Scientist: How does a nanobody grip a largely helical surface where aromatic rings lie among arginines, lysine and glutamines? Greasy groups need covering, while charged and polar ones need partners or water. That is the problem at this site on a DUF4124 domain-containing protein from Pseudomonadaceae.

The target is: MHHLLCCLLLLPAIAGAQIYRWTDAQGQVHFSETPREGAEAVSVKPQVVERDQATREREARTEKIHDARRQEQAAAADKAEAAREQRQKRCGQWRDQQGQLSHGGPYYRLDERGERQYYTDQQIDSFRRKLAESLARDCN

The starting nanobody is: QLQLVESGGGLVQAGGSMRLSCAASRNIWDFYAGWHRQAPGKQRELVAKIMIIGTDYADSVKGRFTISRDNTKNTVYLQMNSLKVEDTAVYYCAAESDYSWDFYWGQGTQVTVSS

Predicted complex (target, then binder):
Amino acid sequence: MHHLLCCLLLLPAIAGAQIYRWTDAQGQVHFSETPREGAEAVSVKPQVVERDQATREREARTEKIHDARRQEQAAAADKAEAAREQRQKRCGQWRDQQGQLSHGGPYYRLDERGERQYYTDQQIDSFRRKLAESLARDCN
Amino acid sequence: QLQLVESGGGLVQAGGSMRLSCAASRNIWDFYAGWHRQAPGKQRELVAKIMIIGTDYADSVKGRFTISRDNTKNTVYLQMNSLKVEDTAVYYCAAESDYSWDFYWGQGTQVTVSS
């Protein structure tokens, strides 16, 4: 059935190989029924090869874009997981410190001589308040 | 901004002792402070941490290393005793807030333990 349509549009079989394509010096594509120097006959093979190559190139670009998008999504997911793990670790440390500060005191640190350096009640109260605020803000 | 500057590193024989110091540019009494180390080709690891209350040590240094702080001098110390060749690393001072996400590093000091 395809051959009938082509024959109706073209002269008899001698004229049927008869559309020629060429590109001029400006890059414009032309078609003619007359053979001329540098023109190539339009055939299924040459046109299919060019169209198949262009199709393959477009598919390759699309696949590259999708690969890049998948990599961006994977990197974002990894970053988000790392951030959650860091938050959980930090929040665990804050809760542990809050628990240590639930004792009645006194509270101290060791200096370089191994001697106790005591915190004032005001310092400890300030730290308790700041810690509770951070836990409420960031650790729910 | 907070700046941390380490000092006290160098060369020491195995079995020897060394003290590292970390000077902070302002008061950090309410920060976690600590020491990390990075040996060649290894990831940086926590060595010791001092909190407002309590300390924590890597298993490999427990009983040999002692962290302490002097808040009047804004300085954190690491006393390293019974040093081993595997303690060879760049040692980094670190400070992190107990109530925010601020985290600061020093530039590091080299500790080399020769056998």

Colleague: Nothing here has been assayed; all structures and effects on binding are a model's predictions. Numbering runs sequentially along each chain, with no antibody scheme. Each step edits the incumbent, the best design so far.

Scientist: What happens with Y32L/I53N/E96D in the binder?

Colleague: That is expected to hurt. In the starting binder, Y32 in CDR1 rests against target Q97, and E96 in CDR3 forms a salt bridge with target R90. I53 in CDR2 lies against target Q100, L101 and Y107, with a backbone hydrogen bond to Q97. The variant cannot be placed reliably. A polar residue at 53 or a shorter acid at 96 could be costly, but no edit can be singled out.

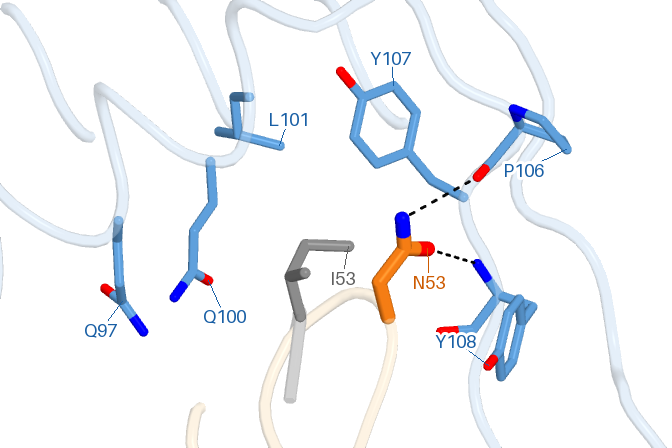
Binder edit I53N near target Q97, Q100, L101 and Y107, with the old side chain gray, the new one orange and target residues blue. Dashes in these pictures mark polar contacts in a single prediction; only those that persist from model to model count as bonds in the text.

Scientist: What about I52S on its own?

Colleague: It is also expected to hurt. This CDR2 isoleucine sits against the rings of target Y119 and F127, and with serine no dependable binding arrangement emerges. A small hydroxyl group is probably a poor cover for that aromatic patch.

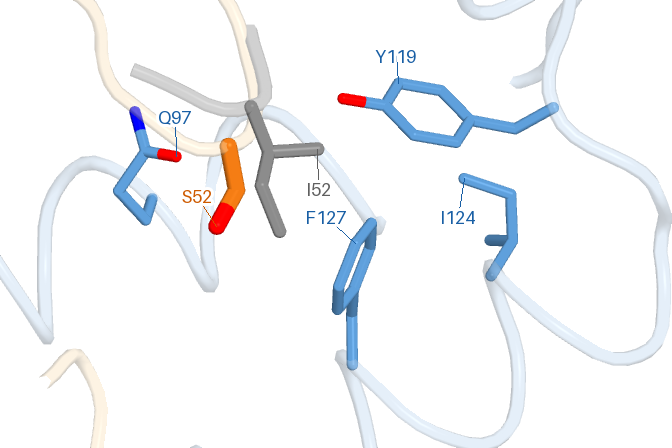
Binder edit I52S with target Q97, Y119, I124 and F127.

Scientist: How does Y32R fare?

Colleague: Little change is expected, so the starting design remains the incumbent. The arginine leans on target Q93 where the tyrosine meets Q97, and binder K49 loses its hydrogen bond to Q93. This polar stretch apparently does not require a ring at position 32.

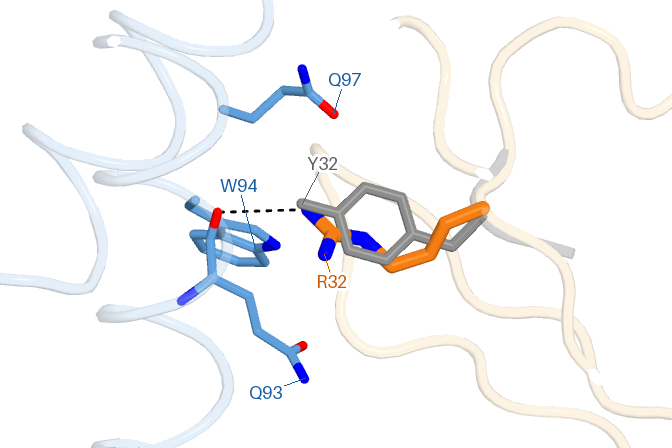
Binder edit Y32R beside target Q93, W94 and Q97.

Scientist: And M51D/E96R/Y99G together?

Colleague: The combination is expected to hurt. In the incumbent, M51 in CDR2 touches target Q97, while Y99 in CDR3 lies along target K130 and makes a backbone hydrogen bond to S134. The variant's placement is uncertain. It removes that ring and turns the acid facing target R90 into a positive charge. Either could matter, as could the new acid at 51.

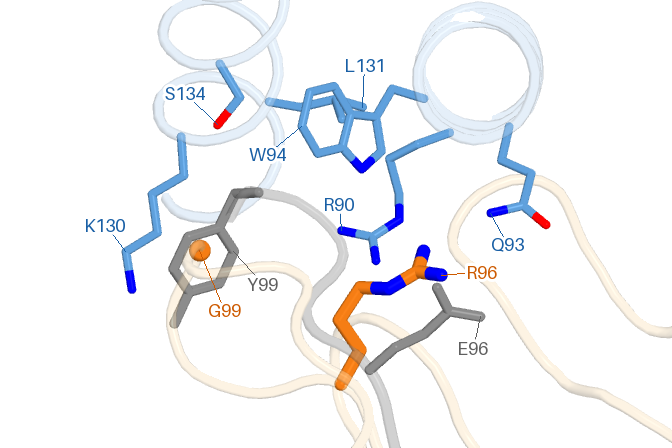
Binder edits Y99G/E96R near target R90, W94, K130 and S134, with the variant laid onto the earlier design's pose.

Scientist: What does E96L do alone?

Colleague: Leucine there is expected to hurt, and it leaves no convincing pose. It has roughly glutamate's bulk but cannot form the salt bridge with target R90, which suggests that the charge is what counts.

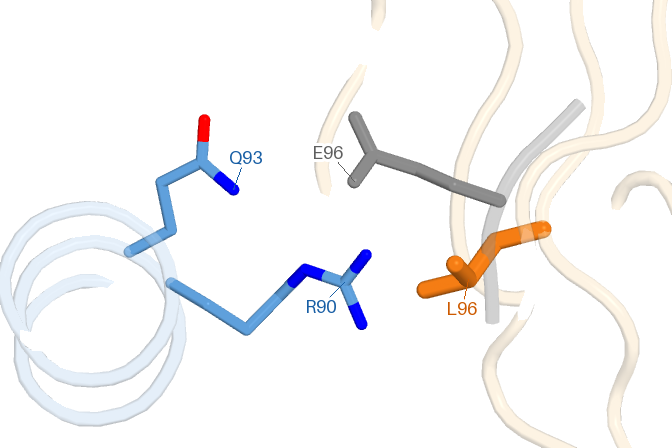
Binder edit E96L near target R90 and Q93, with the variant laid onto the earlier design's pose.

Scientist: Suppose the edit is I53L.

Colleague: That should make about no difference, and it is not carried forward. Leucine keeps the backbone hydrogen bond to target Q97 and the contacts with Q100, L101 and Y107, and it also reaches target Y119. Either aliphatic shape seems to fit, and the added contact brings no predicted gain.

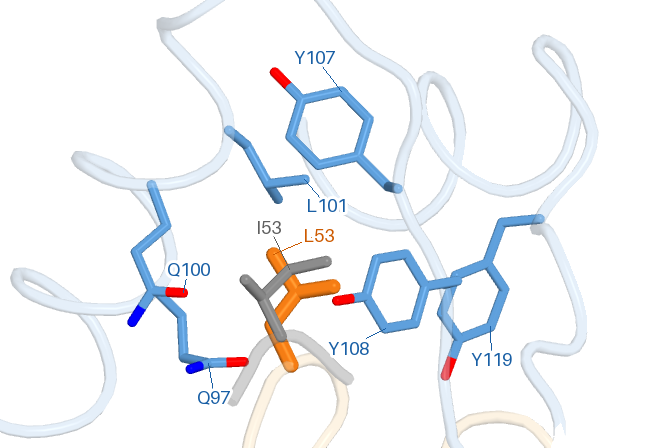
Binder edit I53L among target Q97, Q100, L101, Y107 and Y119.

Scientist: What comes of Y32P?

Colleague: This step is expected to hurt. The tyrosine beside target Q97 is gone, and the complex is no longer well defined. Since arginine is tolerated here, losing the ring is an unlikely explanation. Proline restricts the backbone and lacks an amide hydrogen, so it may distort CDR1.

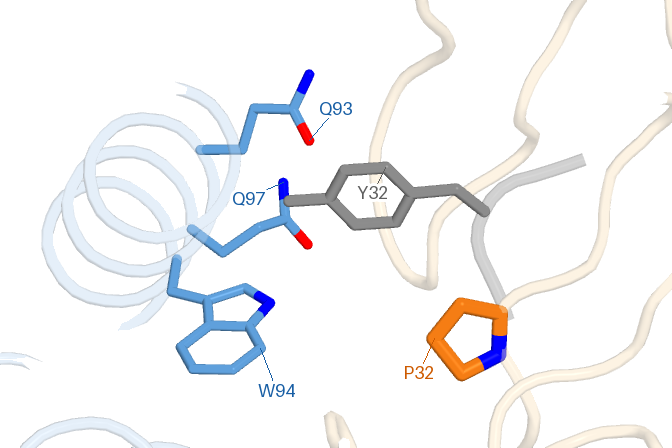
Binder edit Y32P with target Q93, W94 and Q97.

Scientist: How about Y32M/D98G/Y99R?

Colleague: Together they are expected to help, and this variant becomes the incumbent. In CDR3, D98's backbone hydrogen bond to target W94 gives way to backbone bonds from G98 to target S134 and R137. M32 has no consistent partner, and R99 only grazes target R137, giving up the tyrosine's contacts.

Elsewhere, binder I52 trades target Y119 for L131, binder W29 loses target Q123, and binder K49 loses its bond to target Q93. Glycine's flexibility may let the loop settle differently, but the contacts do not clearly explain the gain or show which edit earns it.

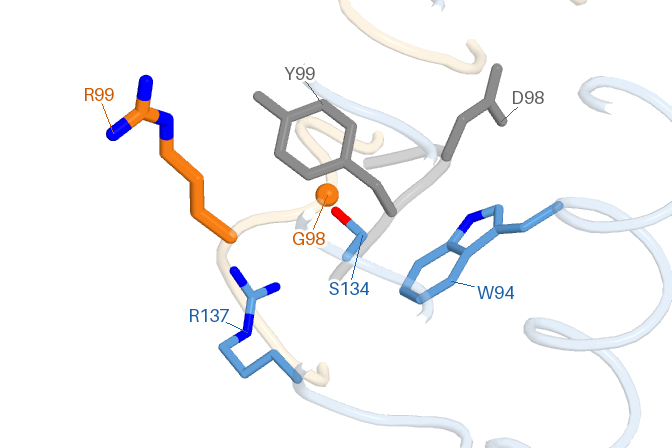
Binder edits D98G/Y99R near target W94, S134 and R137, with the old binder laid onto the new pose.

Scientist: From that incumbent, what does W101G do?

Colleague: It is expected to hurt badly. This CDR3 tryptophan rests on target R87 and makes a backbone hydrogen bond to R90. Without it, the binder finds no reliable position. A broad indole ring suits an arginine's long side chain, and glycine probably both removes that cover and loosens the loop.

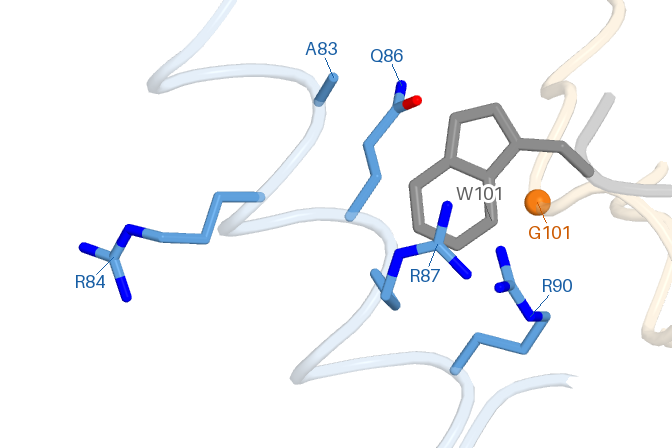
Binder edit W101G near target Q86, R87 and R90.

Scientist: And E96I?

Colleague: That too is expected to hurt a great deal. In the incumbent, E96 lies against target R90, forms the salt bridge with it and hydrogen-bonds to target W94. Isoleucine can supply neither polar interaction, and the pose becomes doubtful. As with leucine, hydrocarbon seems unable to replace the carboxylate.

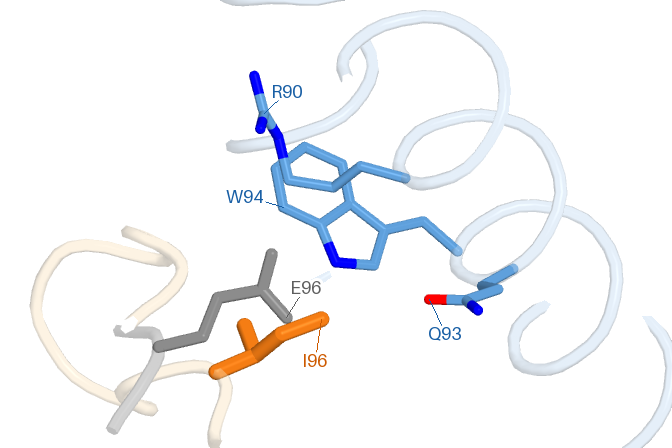
Binder edit E96I with target R90, Q93 and W94.

Scientist: What is the effect of R99Y?

Colleague: Restoring tyrosine is expected to help greatly, giving a new incumbent that retains M32 and G98. Where arginine merely brushes target R137, tyrosine lies against target F127 and K130, hydrogen-bonds to K130 and makes a backbone bond to S134. Binder W29 regains target Y119 and Q123.

Binder D30 exchanges its salt bridge with target K130 for contact with F127, while binder I52 loses target L131 and binder G98 loses its bond to target R137. The ring's fit appears to outweigh those losses, so the earlier combination probably succeeds in spite of its arginine.

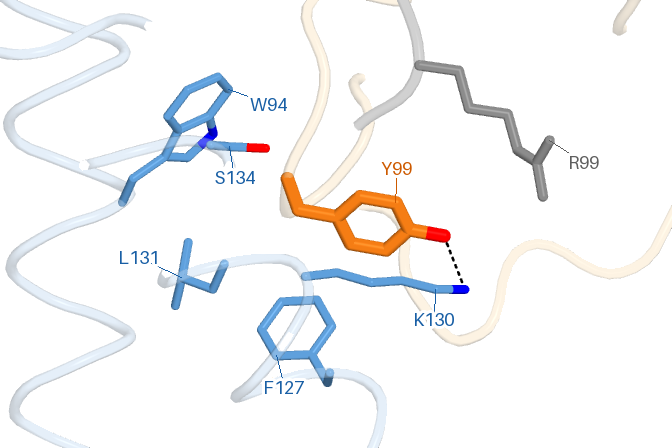
Binder edit R99Y near target F127, K130, L131 and S134, with the old binder laid onto the new pose.

Scientist: How does W29Y compare?

Colleague: It is expected to hurt. Both rings at this CDR1 position touch target Y119 and Q123, so the local contacts do not explain the result. Binder Y99 does lose its hydrogen bond to target K130, and the larger tryptophan may cover the surface more fully.

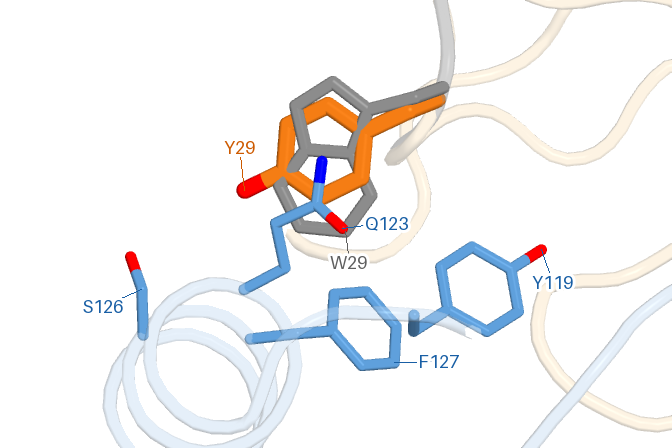
Binder edit W29Y beside target Y119, Q123 and F127.

Scientist: What about F103E?

Colleague: This edit is expected to help, and it joins the incumbent. The CDR3 phenylalanine hardly reaches target R90, whereas glutamate forms a salt bridge with it. Arginine can engage more than one carboxylate, so an acid alongside binder E96 plausibly does more than an underused ring.

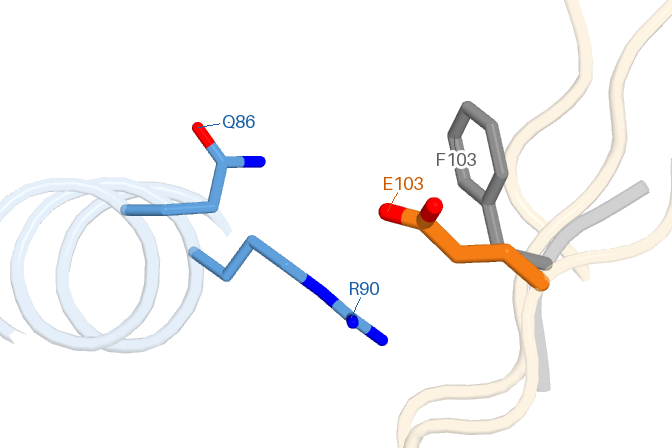
Binder edit F103E with target Q86 and R90.

Scientist: And W29H/G98E/D102E?

Colleague: That set is expected to hurt, and the binder shifts. W29's contacts with target Y119, Q123 and F127 give way to a backbone hydrogen bond from H29 to target R109. E98 pairs with R109 and touches target F127, replacing glycine's backbone bond to target S134. Position 102 in CDR3 loses its faint contact with target R90.

Among other rearrangements, binder M51 gains a backbone bond to target R109, but binder R69 now brings a like charge close to it. The new salt bridge apparently cannot offset the disruption, though the edits cannot be judged separately.

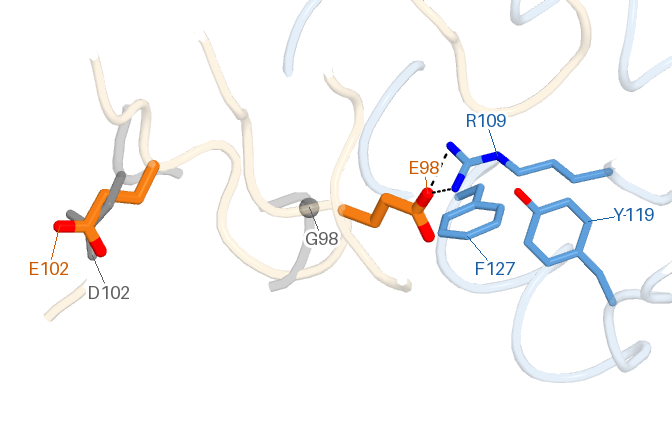
Binder edits G98E/D102E with target R109, Y119 and F127, the old binder laid onto the new pose.

Scientist: What does Y99E do?

Colleague: Glutamate here is expected to hurt. The incumbent's tyrosine nestles against target F127, K130 and L131, with backbone bonds to S134 and R137. Glutamate only skims K130 and R137. Binder W29 also loses target Y119, Q123 and F127, although binder R69 gains a hydrogen bond to Y119. Despite the nearby positive charges, this position seems to need the ring's packing, which neither glutamate nor arginine provides.

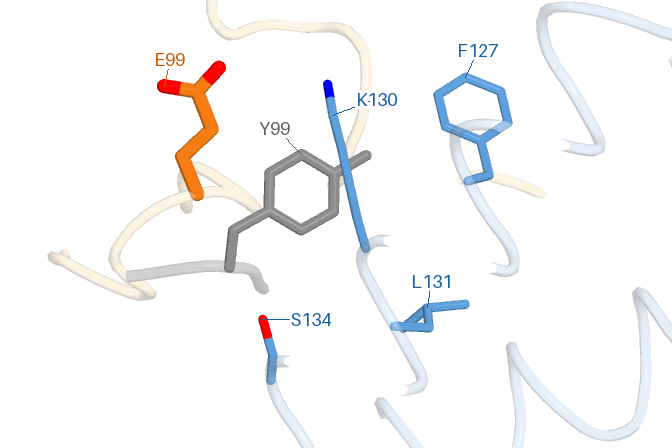
Binder edit Y99E near target F127, K130, L131 and S134.

Scientist: Which design ranks highest overall?

Colleague: The one carrying Y32M/D98G/F103E relative to the start. It is predicted to bind far better than the starting nanobody, with moderate confidence in the modelled interface. In this complex, binder M32 does lie against target Q93, W94 and Q97.

Its sequence is: QLQLVESGGGLVQAGGSMRLSCAASRNIWDFMAGWHRQAPGKQRELVAKIMIIGTDYADSVKGRFTISRDNTKNTVYLQMNSLKVEDTAVYYCAAESGYSWDEYWGQGTQVTVSS

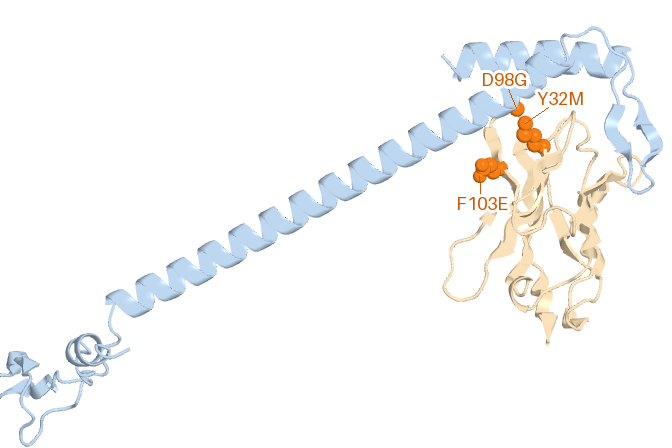
The whole final complex, with the target pale blue, the binder pale orange and side chains that differ from the start as orange spheres.

Scientist: So what does this target want from a binder?

Colleague: The predictions favor acids at binder positions 96 and 103, both paired with target R90. They favor large aromatics at three positions: W101 by target R87 and W94, Y99 against target F127, K130 and L131, and W29 over target Y119 and Q123. In CDR2 they favor aliphatic side chains, with isoleucine at 52 and isoleucine or leucine at 53. M32 and G98 are supported only as a pair.

They argue against proline at 32, hydrocarbon at 96, either charge tried at 99, and smaller replacements at 29, 52 or 101. A nearby target charge is not reason enough to add its opposite: an acid is expected to help where it replaces a nearly idle ring, and to hurt where it displaces a well-seated one.